The starting design was a 63-residue minibinder directed at a phosphate ABC transporter substrate-binding protein from Gammaproteobacteria. Its two helices and trailing loop lay against a largely helical stretch of the target. All structures and binding effects described here were predicted by a model, not measured in experiments.

Target sequence: MKKLKPTLLFTQLICTLFIGTAQAEVVIIANPNSGAGELDAKTAKKLFLGKTTSVPGMNSITLVSQIEASPTKAEFTQKVTKKTLSQFKSYWSRMIFSGKAVPPKELAGDAEVKAYVASHADAVGYIDAGNVDDSVKVLLRAP

Starting binder: QHYFDEEALRKFNILYRMKMETLEYLKENGLDDEETIRIAERTFFRIFNAVMGVDESLFPDEQ

This is the structural model for those sequences.
């Protein structure tokens, strides 16, 4: 009769639980006093690829992104635009060459983006969901 | 610049100048109808993609 050791099963369960707790979520944020409404995924993608400058309830927004060194940028870019950082950089290099879109404003990370959005009514940016507080409102969650 | 390292920026500036000089030539000589401009712009985008290593699948409408 074969029996599994209890310590091996317990160890495997604990490792599974820790792996499951490392999940990150990114959010698109706006100034809480702006008229900006919730975004769908399609509009969010168009916005960050320079295909529109409008969100529901607000035209001609200031788009805010993060520098390449920020880990939030890689996660956001993949989840929202379906591009790697390399693909996103290449895409925007061509958009700049075309003269058809203004590149996003780039800030150092979540704290800087949150502070900018909280103080600028026309700004739309993104941060990790764990850094959301009452200084901003969420337009879209990208799990 | 996060979009361009030093060599990429040099290539960008050369290609951008060539594009602008070509478009200006077309305008100055009355060769700036919509079809001619569209062909010129598409040509420079294909050159840009090749020189800068941009994956053409990022712009499917140009295929």

The binder surrounded target Phe97 with Phe12, Leu15, Tyr16 and Lys19 from helix 1 and Phe44, Phe45 and Phe48 from helix 2. Target Arg94 was a second hub, hydrogen bonded to binder Asn49, salt bridged to Glu62 and flanked by nonpolar side chains. In the binder's loop, Phe59 rested on target Tyr91, Arg94 and Met95. Each mutant was built on, and compared with, the best design so far, called the incumbent.

## Mutant 1

Tyr16Phe + Glu62Asp scored far below the starting design. Binder Tyr16 had packed on target Phe97, and Glu62 had paired with target Arg94. Removing a hydroxyl and shortening an acid are conservative changes, yet the mutant could not be placed reliably on the target, leaving the cause unclear.

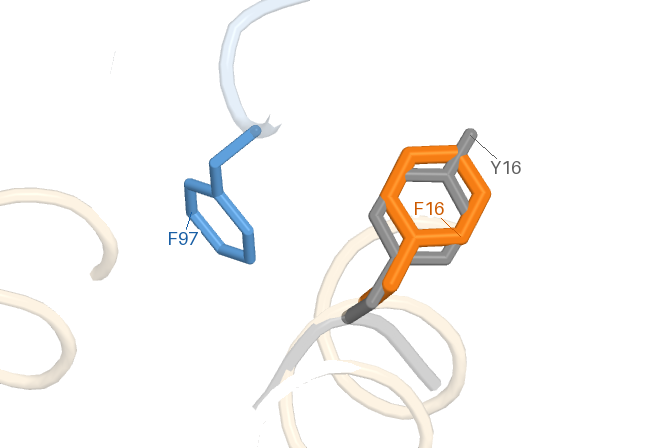
Tyr16Phe beside target Phe97, with the old side chain in gray, the new one in orange and the target in blue. Throughout, dashed lines are the polar contacts of just the one model drawn; the text follows the consensus of the predictions, so the two can differ.

## Mutant 2

With Tyr16Phe + Glu56Pro + Glu62Asp, predicted binding was again greatly reduced. The added mutation replaced a binder loop residue that had no lasting contact with the target. Proline restricts the backbone, but any such stiffening failed to rescue the other two mutations, and the pose remained uncertain.

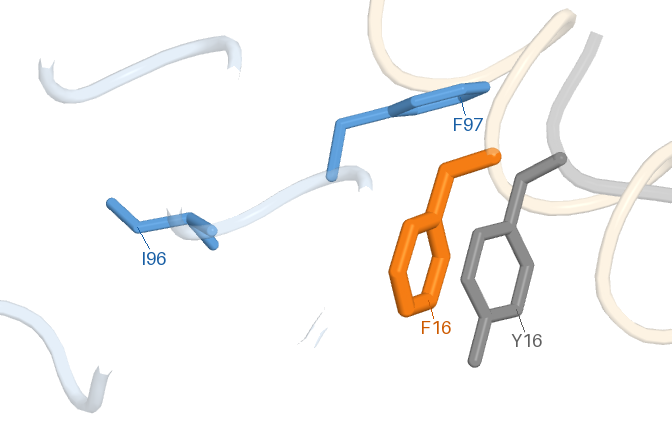
Tyr16Phe near target Ile96 and Phe97.

## Mutant 3

Tyr3Phe + Phe45Asp + Phe59Val was expected to reduce affinity sharply. The mutations removed the hydroxyl of binder Tyr3, which had hydrogen bonded to target Glu106, and the rings at 45 and 59, which had both touched target Arg94. No dependable pose emerged to show which loss mattered.

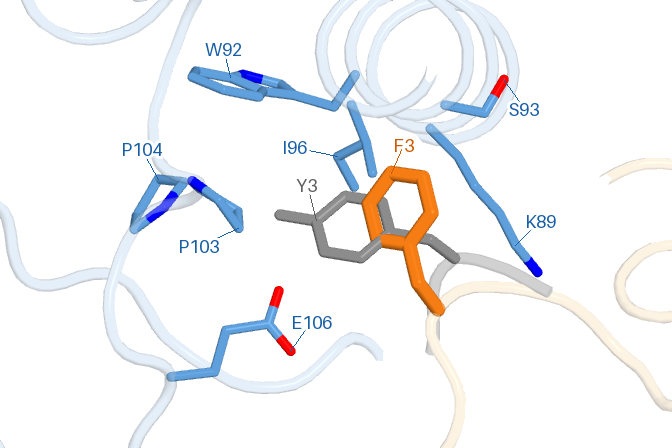
Tyr3Phe, overlaid on the earlier pose, near target Lys89, Trp92, Ile96 and Glu106.

## Mutant 4

Leu15Met + Lys19Arg + Phe59Tyr also scored far below the incumbent. Binder Leu15 and Lys19 had both leaned on target Phe97, with the lysine also bonding to its backbone, while Phe59 gained a hydroxyl beside a partly nonpolar patch. Both hubs may have been disturbed, but the complex was too uncertain to tell.

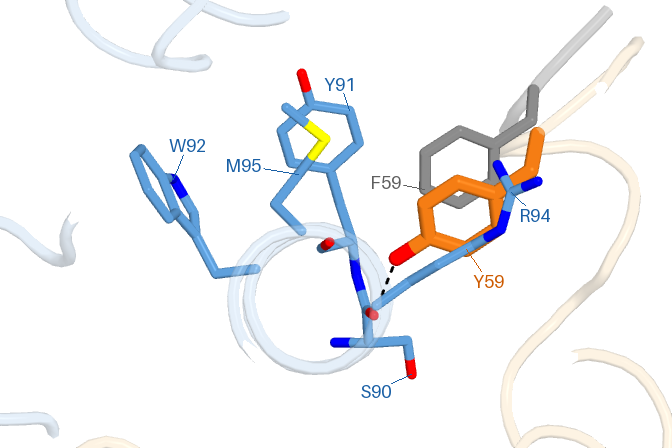
Phe59Tyr among target Tyr91, Arg94 and Met95.

## Mutant 5

Ala40Val + Phe45Asp + Glu62Asp scored far above the starting design and became the incumbent. Binder Phe45 had packed on target Arg94, Phe97 and Ser98. Asp45 gave up the Phe97 contact, stayed against Arg94 and hydrogen bonded to Ser98. Binder Asp62 kept the salt bridge to Arg94, Val54 slipped off that arginine, and position 40 made no steady contact before or after.

An acid plausibly suited a site between an arginine and a serine, although the three mutations could not be separated. Phe45Asp and Glu62Asp had each appeared in poorly scoring mutants, so their effects apparently depended on the accompanying changes.

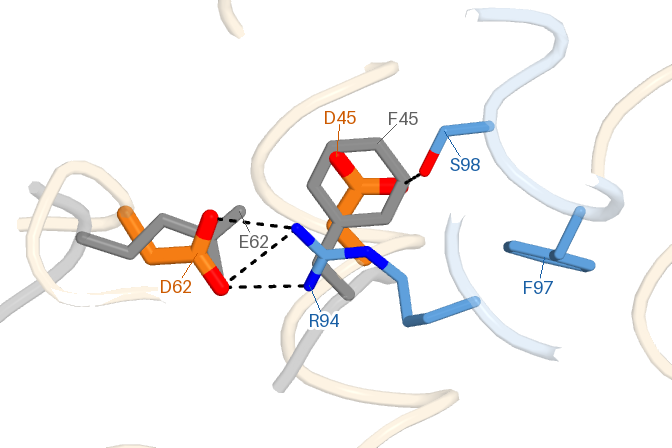
Phe45Asp and Glu62Asp with target Arg94, Phe97 and Ser98.

## Mutant 6

Predicted binding was greatly reduced by Asp45His + Leu58Met + Asp62Gln. Binder Leu58 had rested on target Lys83 and Gln87, and both aspartates had engaged target Arg94. Losing negative charge around that arginine was a reasonable explanation, though there was no trustworthy pose to check it against.

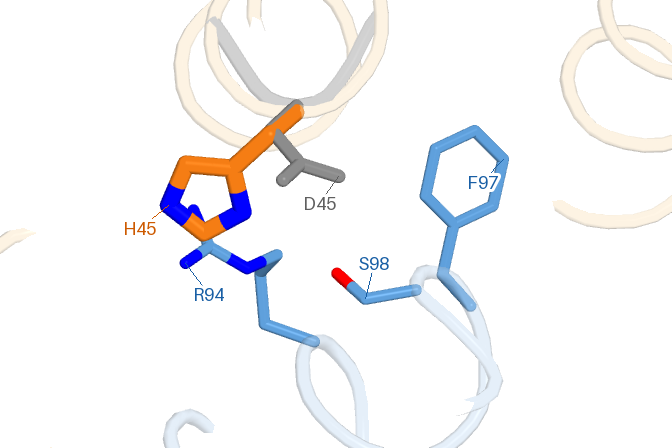
Asp45His, overlaid on the earlier pose, beside target Arg94, Phe97 and Ser98.

## Mutant 7

Leu15Val + Tyr16Met + Phe59Tyr scored well below the incumbent, a large drop with no settled pose. A shorter side chain at binder position 15 and the loss of a ring at 16 may have loosened the cover over target Phe97. Tyr59, shared with mutant 4, was another suspect.

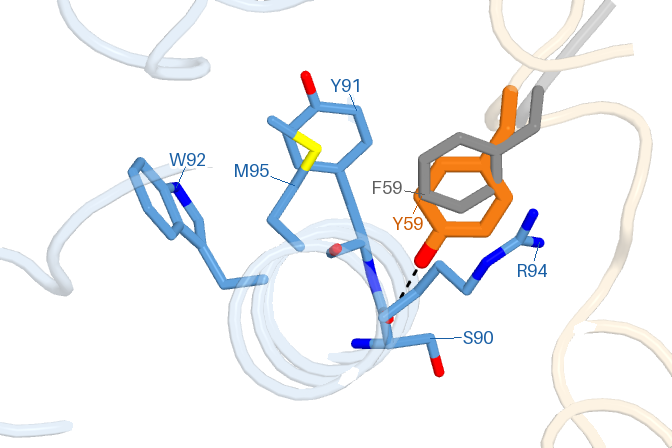
Phe59Tyr near target Ser90, Tyr91, Arg94 and Met95.

## Mutant 8

His2Ser + Val54Ile + Phe59Leu was expected to reduce affinity greatly. Binder Ser2 gained a hydrogen bond to target Glu106, and Ile54 touched target Ser90 as valine had. Leu59, however, reached only Arg94, losing Tyr91 and Met95. The binder's Leu58 contact with Lys83 and its Asp62 bridge to Arg94 also disappeared, suggesting that the ring at 59 had helped seat the whole loop.

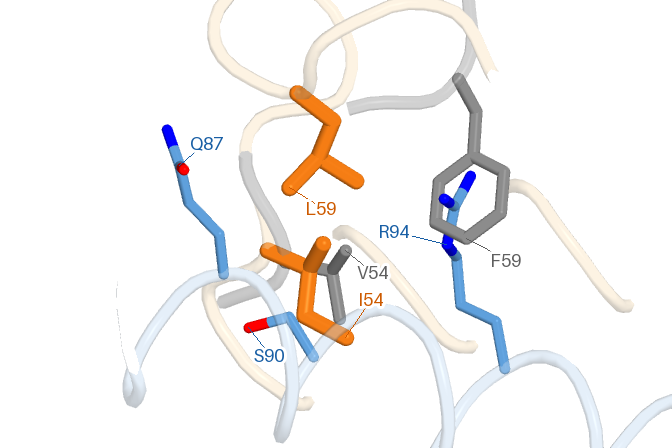
Phe59Leu and Val54Ile with target Gln87, Ser90 and Arg94, the old binder overlaid on the new pose.

## Mutant 9

For Leu15Pro + Tyr16Phe + Asn49Ser, predicted binding was reduced. Binder Pro15 and Phe16 still packed on target Phe97, and Ser49 still bonded to Arg94. The loop even gained contacts, including salt bridges from Glu56 to target Arg94 and from Asp62 to target Lys100. However, binder Lys19 lost its bond to the Phe97 backbone, and Asp45 stopped packing on Arg94. Proline cannot donate a backbone hydrogen bond and may have distorted helix 1.

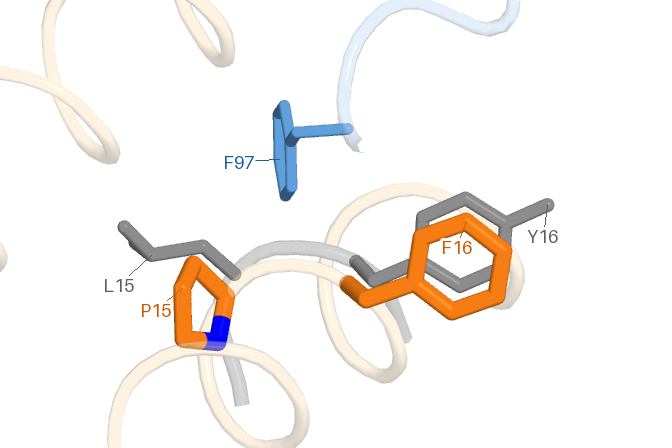
Leu15Pro and Tyr16Phe against target Phe97.

## Mutant 10

Gln1Arg + Phe48Trp + Val54Leu left predicted binding essentially unchanged, and the incumbent stayed. Binder Trp48 kept the packing on target Ser93, Arg94 and Phe97 and added a hydrogen bond to Ser93. Leu54 extended to Arg94 and binder Phe4 picked up target Ile96, while position 1 stayed clear of the interface. The larger side chains fitted, but their extra contacts brought no net gain.

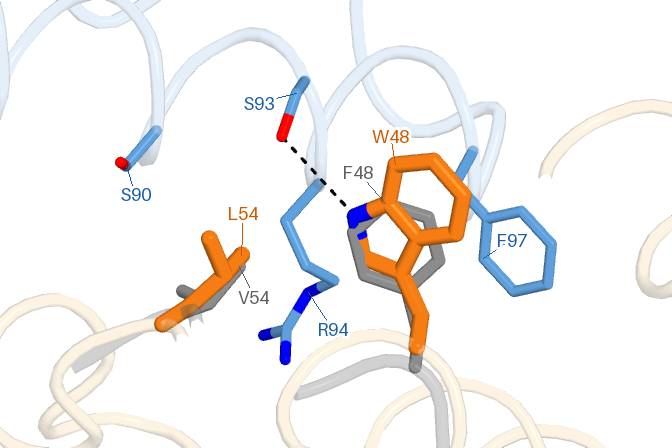
Phe48Trp and Val54Leu with target Ser90, Ser93, Arg94 and Phe97.

## Mutant 11

Tyr3Arg + Asp62Glu improved predicted binding, and this mutant became the incumbent. Binder Tyr3 had packed on target Trp92 and Ile96, whereas Arg3 found no steady partner, and Phe4 left target Ser93. At the other end, Glu62 bridged to both target Arg94 and Lys100, where aspartate had reached only Arg94, and binder Val54 regained Arg94. The longer acid was a plausible source of the gain, though it was not tested alone.

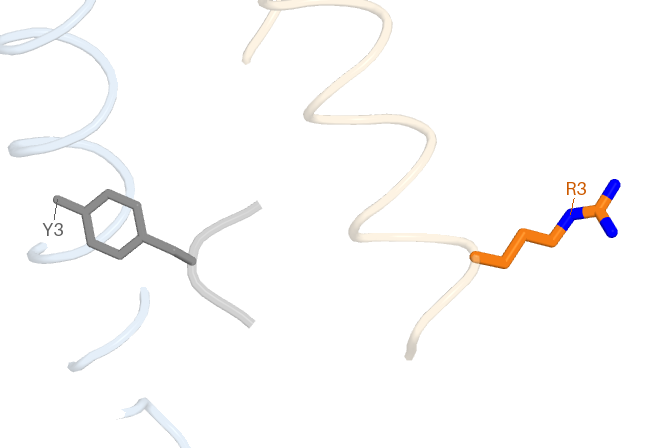
Tyr3Arg, with the old binder overlaid on the new pose and no target residue close enough to draw.

## Mutant 12

Met20Gln + Pro60Ala scored below the new incumbent. Neither binder position touched the target steadily, before or after, but the loop's contacts shifted. Glu62 and Val54 lost target Arg94, which paired with binder Glu56 instead, and Leu58 exchanged packing on target Lys83 for a backbone hydrogen bond. Pro60 may have held the loop in shape, although an effect of Met20Gln could not be excluded.

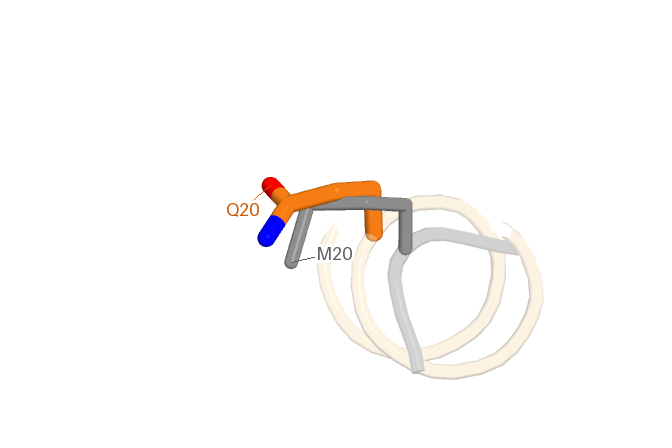
Met20Gln, with no target residue near enough to be drawn.

## Mutant 13

Phe12Gln + Leu58Phe was expected to reduce affinity. Binder Phe12 had covered target Ile96 and Phe97, but Gln12 only grazed Ser93. Phe58 retained target Lys83 and Gln87 and added Tyr91. Withdrawing a ring from the hydrophobic patch probably cost more than any benefit in the loop.

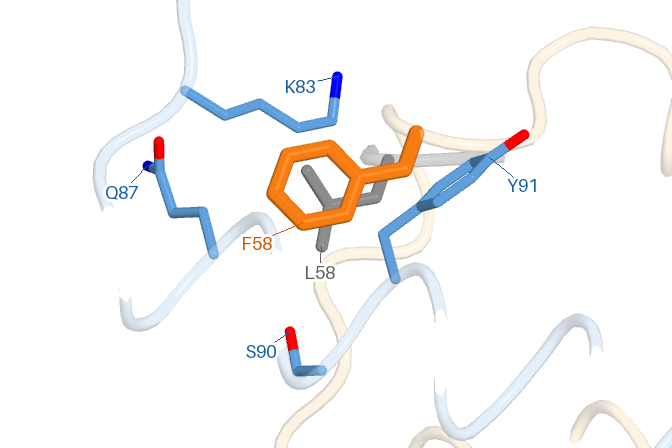
Leu58Phe beside target Lys83, Gln87, Ser90 and Tyr91.

## Mutant 14

Phe48Trp + Leu58Gln scored below the incumbent. Binder Trp48 packed as phenylalanine had, this time without bonding to target Ser93. Gln58 hydrogen bonded to target Lys83, Ser90 and the Gln87 backbone and packed on Gln87 and Tyr91, while binder Val54 lost Arg94. The contacts did not readily explain the decline, though exposed hydrogen bonds often gain little because they replace bonds to water.

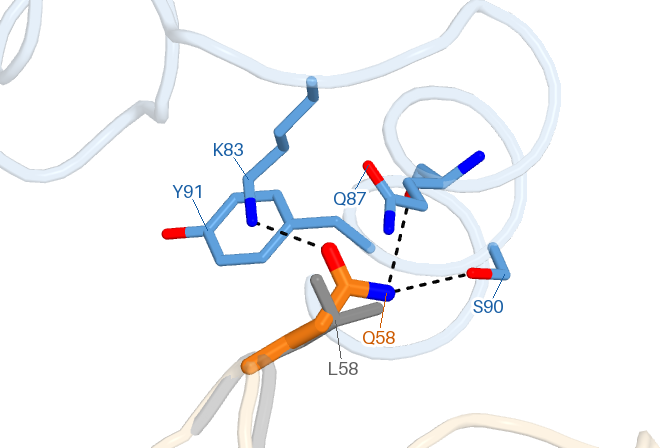
Leu58Gln among target Lys83, Gln87, Ser90 and Tyr91.

## Mutant 15

With Leu58Met + Phe59Tyr, predicted binding was greatly reduced. Binder Met58 kept only target Gln87. Tyr59 hydrogen bonded to the backbone of target Ser90 and Tyr91 but lost Met95. Binder Asp45 also let go of Arg94 and Ser98, and Glu62 lost Lys100. Satisfying the new hydroxyl may have moved the ring and unsettled the surrounding polar contacts.

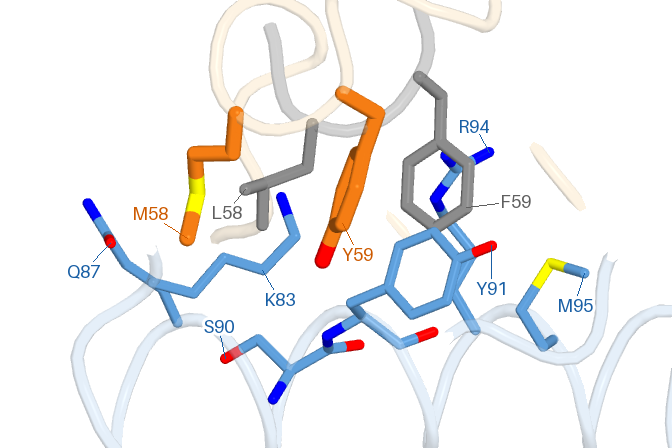
Phe59Tyr and Leu58Met with target Gln87, Ser90, Tyr91, Arg94 and Met95.

## Mutant 16

Arg3Tyr + Val40Ala + Glu41Lys scored about level with the incumbent, which was retained. Binder Tyr3 recovered its packing on target Lys89, Trp92 and Ile96 and its hydrogen bond to Glu106, and Phe4 returned to Ser93. Positions 40 and 41 had no steady partners. Unless opposing effects cancelled, Arg3 and Val40 mattered little, which pointed toward the acids at 45 and 62 as the source of the earlier gains.

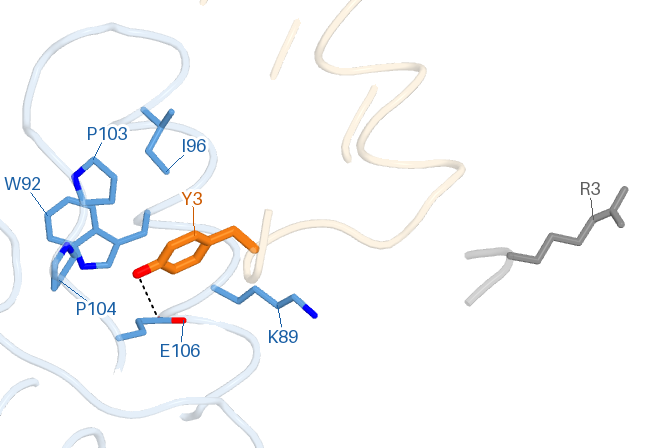
Arg3Tyr near target Lys89, Trp92, Ile96 and Glu106, with the old binder overlaid on the new pose.

## Mutant 17

Phe12Tyr + Leu15Val + Phe59Leu scored far below the incumbent. The first two mutations altered binder residues that had packed on target Phe97, and the third removed the ring lying against Tyr91, Arg94 and Met95. The model gave no reliable pose, so the loss could not be apportioned.

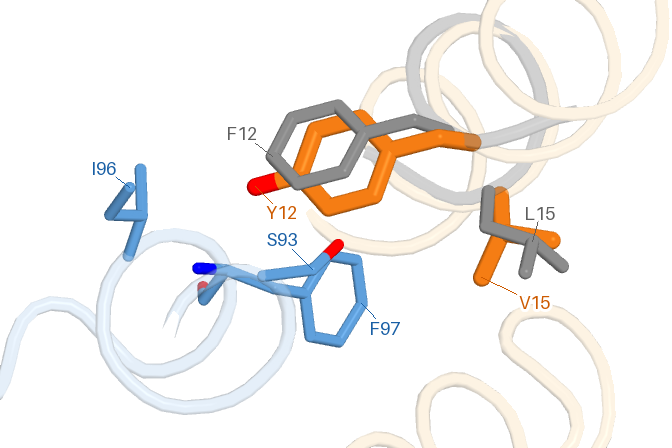
Phe12Tyr and Leu15Val, overlaid on the earlier pose, near target Ser93, Ile96 and Phe97.

## The final design

Mutant 11 was the best overall. It scored far above the start and had a confidently predicted interface, which also included a salt bridge from binder Asp5 to target Lys89. Since position 62 had returned to glutamate, its net mutations were Tyr3Arg + Ala40Val + Phe45Asp.

Final binder: QHRFDEEALRKFNILYRMKMETLEYLKENGLDDEETIRIVERTFDRIFNAVMGVDESLFPDEQ

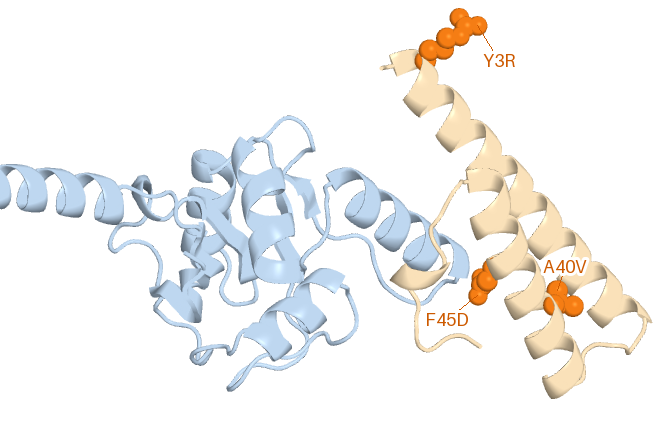
The final complex, with the target in pale blue, the binder in pale orange and side chains that differ from the start as orange spheres.

## What this target wants

The predictions favored a largely nonpolar cover over target Ile96 and Phe97, supplied by binder Phe12, Leu15, Tyr16, Phe44 and Phe48, with Lys19 bonding to the Phe97 backbone. Around target Arg94 they favored acids and hydrogen bonding: Asp45 beside Ser98, Asn49, and a glutamate at 62 that also reached Lys100. In the loop, they favored Phe59 against target Tyr91 and Met95, supported by Val54, Leu58 and possibly the rigidity of Pro60. Every mutant that replaced Phe59 scored far lower, although each carried other mutations too.

The changes to avoid, on this modelled evidence, were replacing that ring, neutralizing the acids, and putting glutamine at 12 or proline at 15. Binder positions 1, 3, 40 and 41 appeared tolerant, and extra contacts at the edges did not reliably improve predicted binding.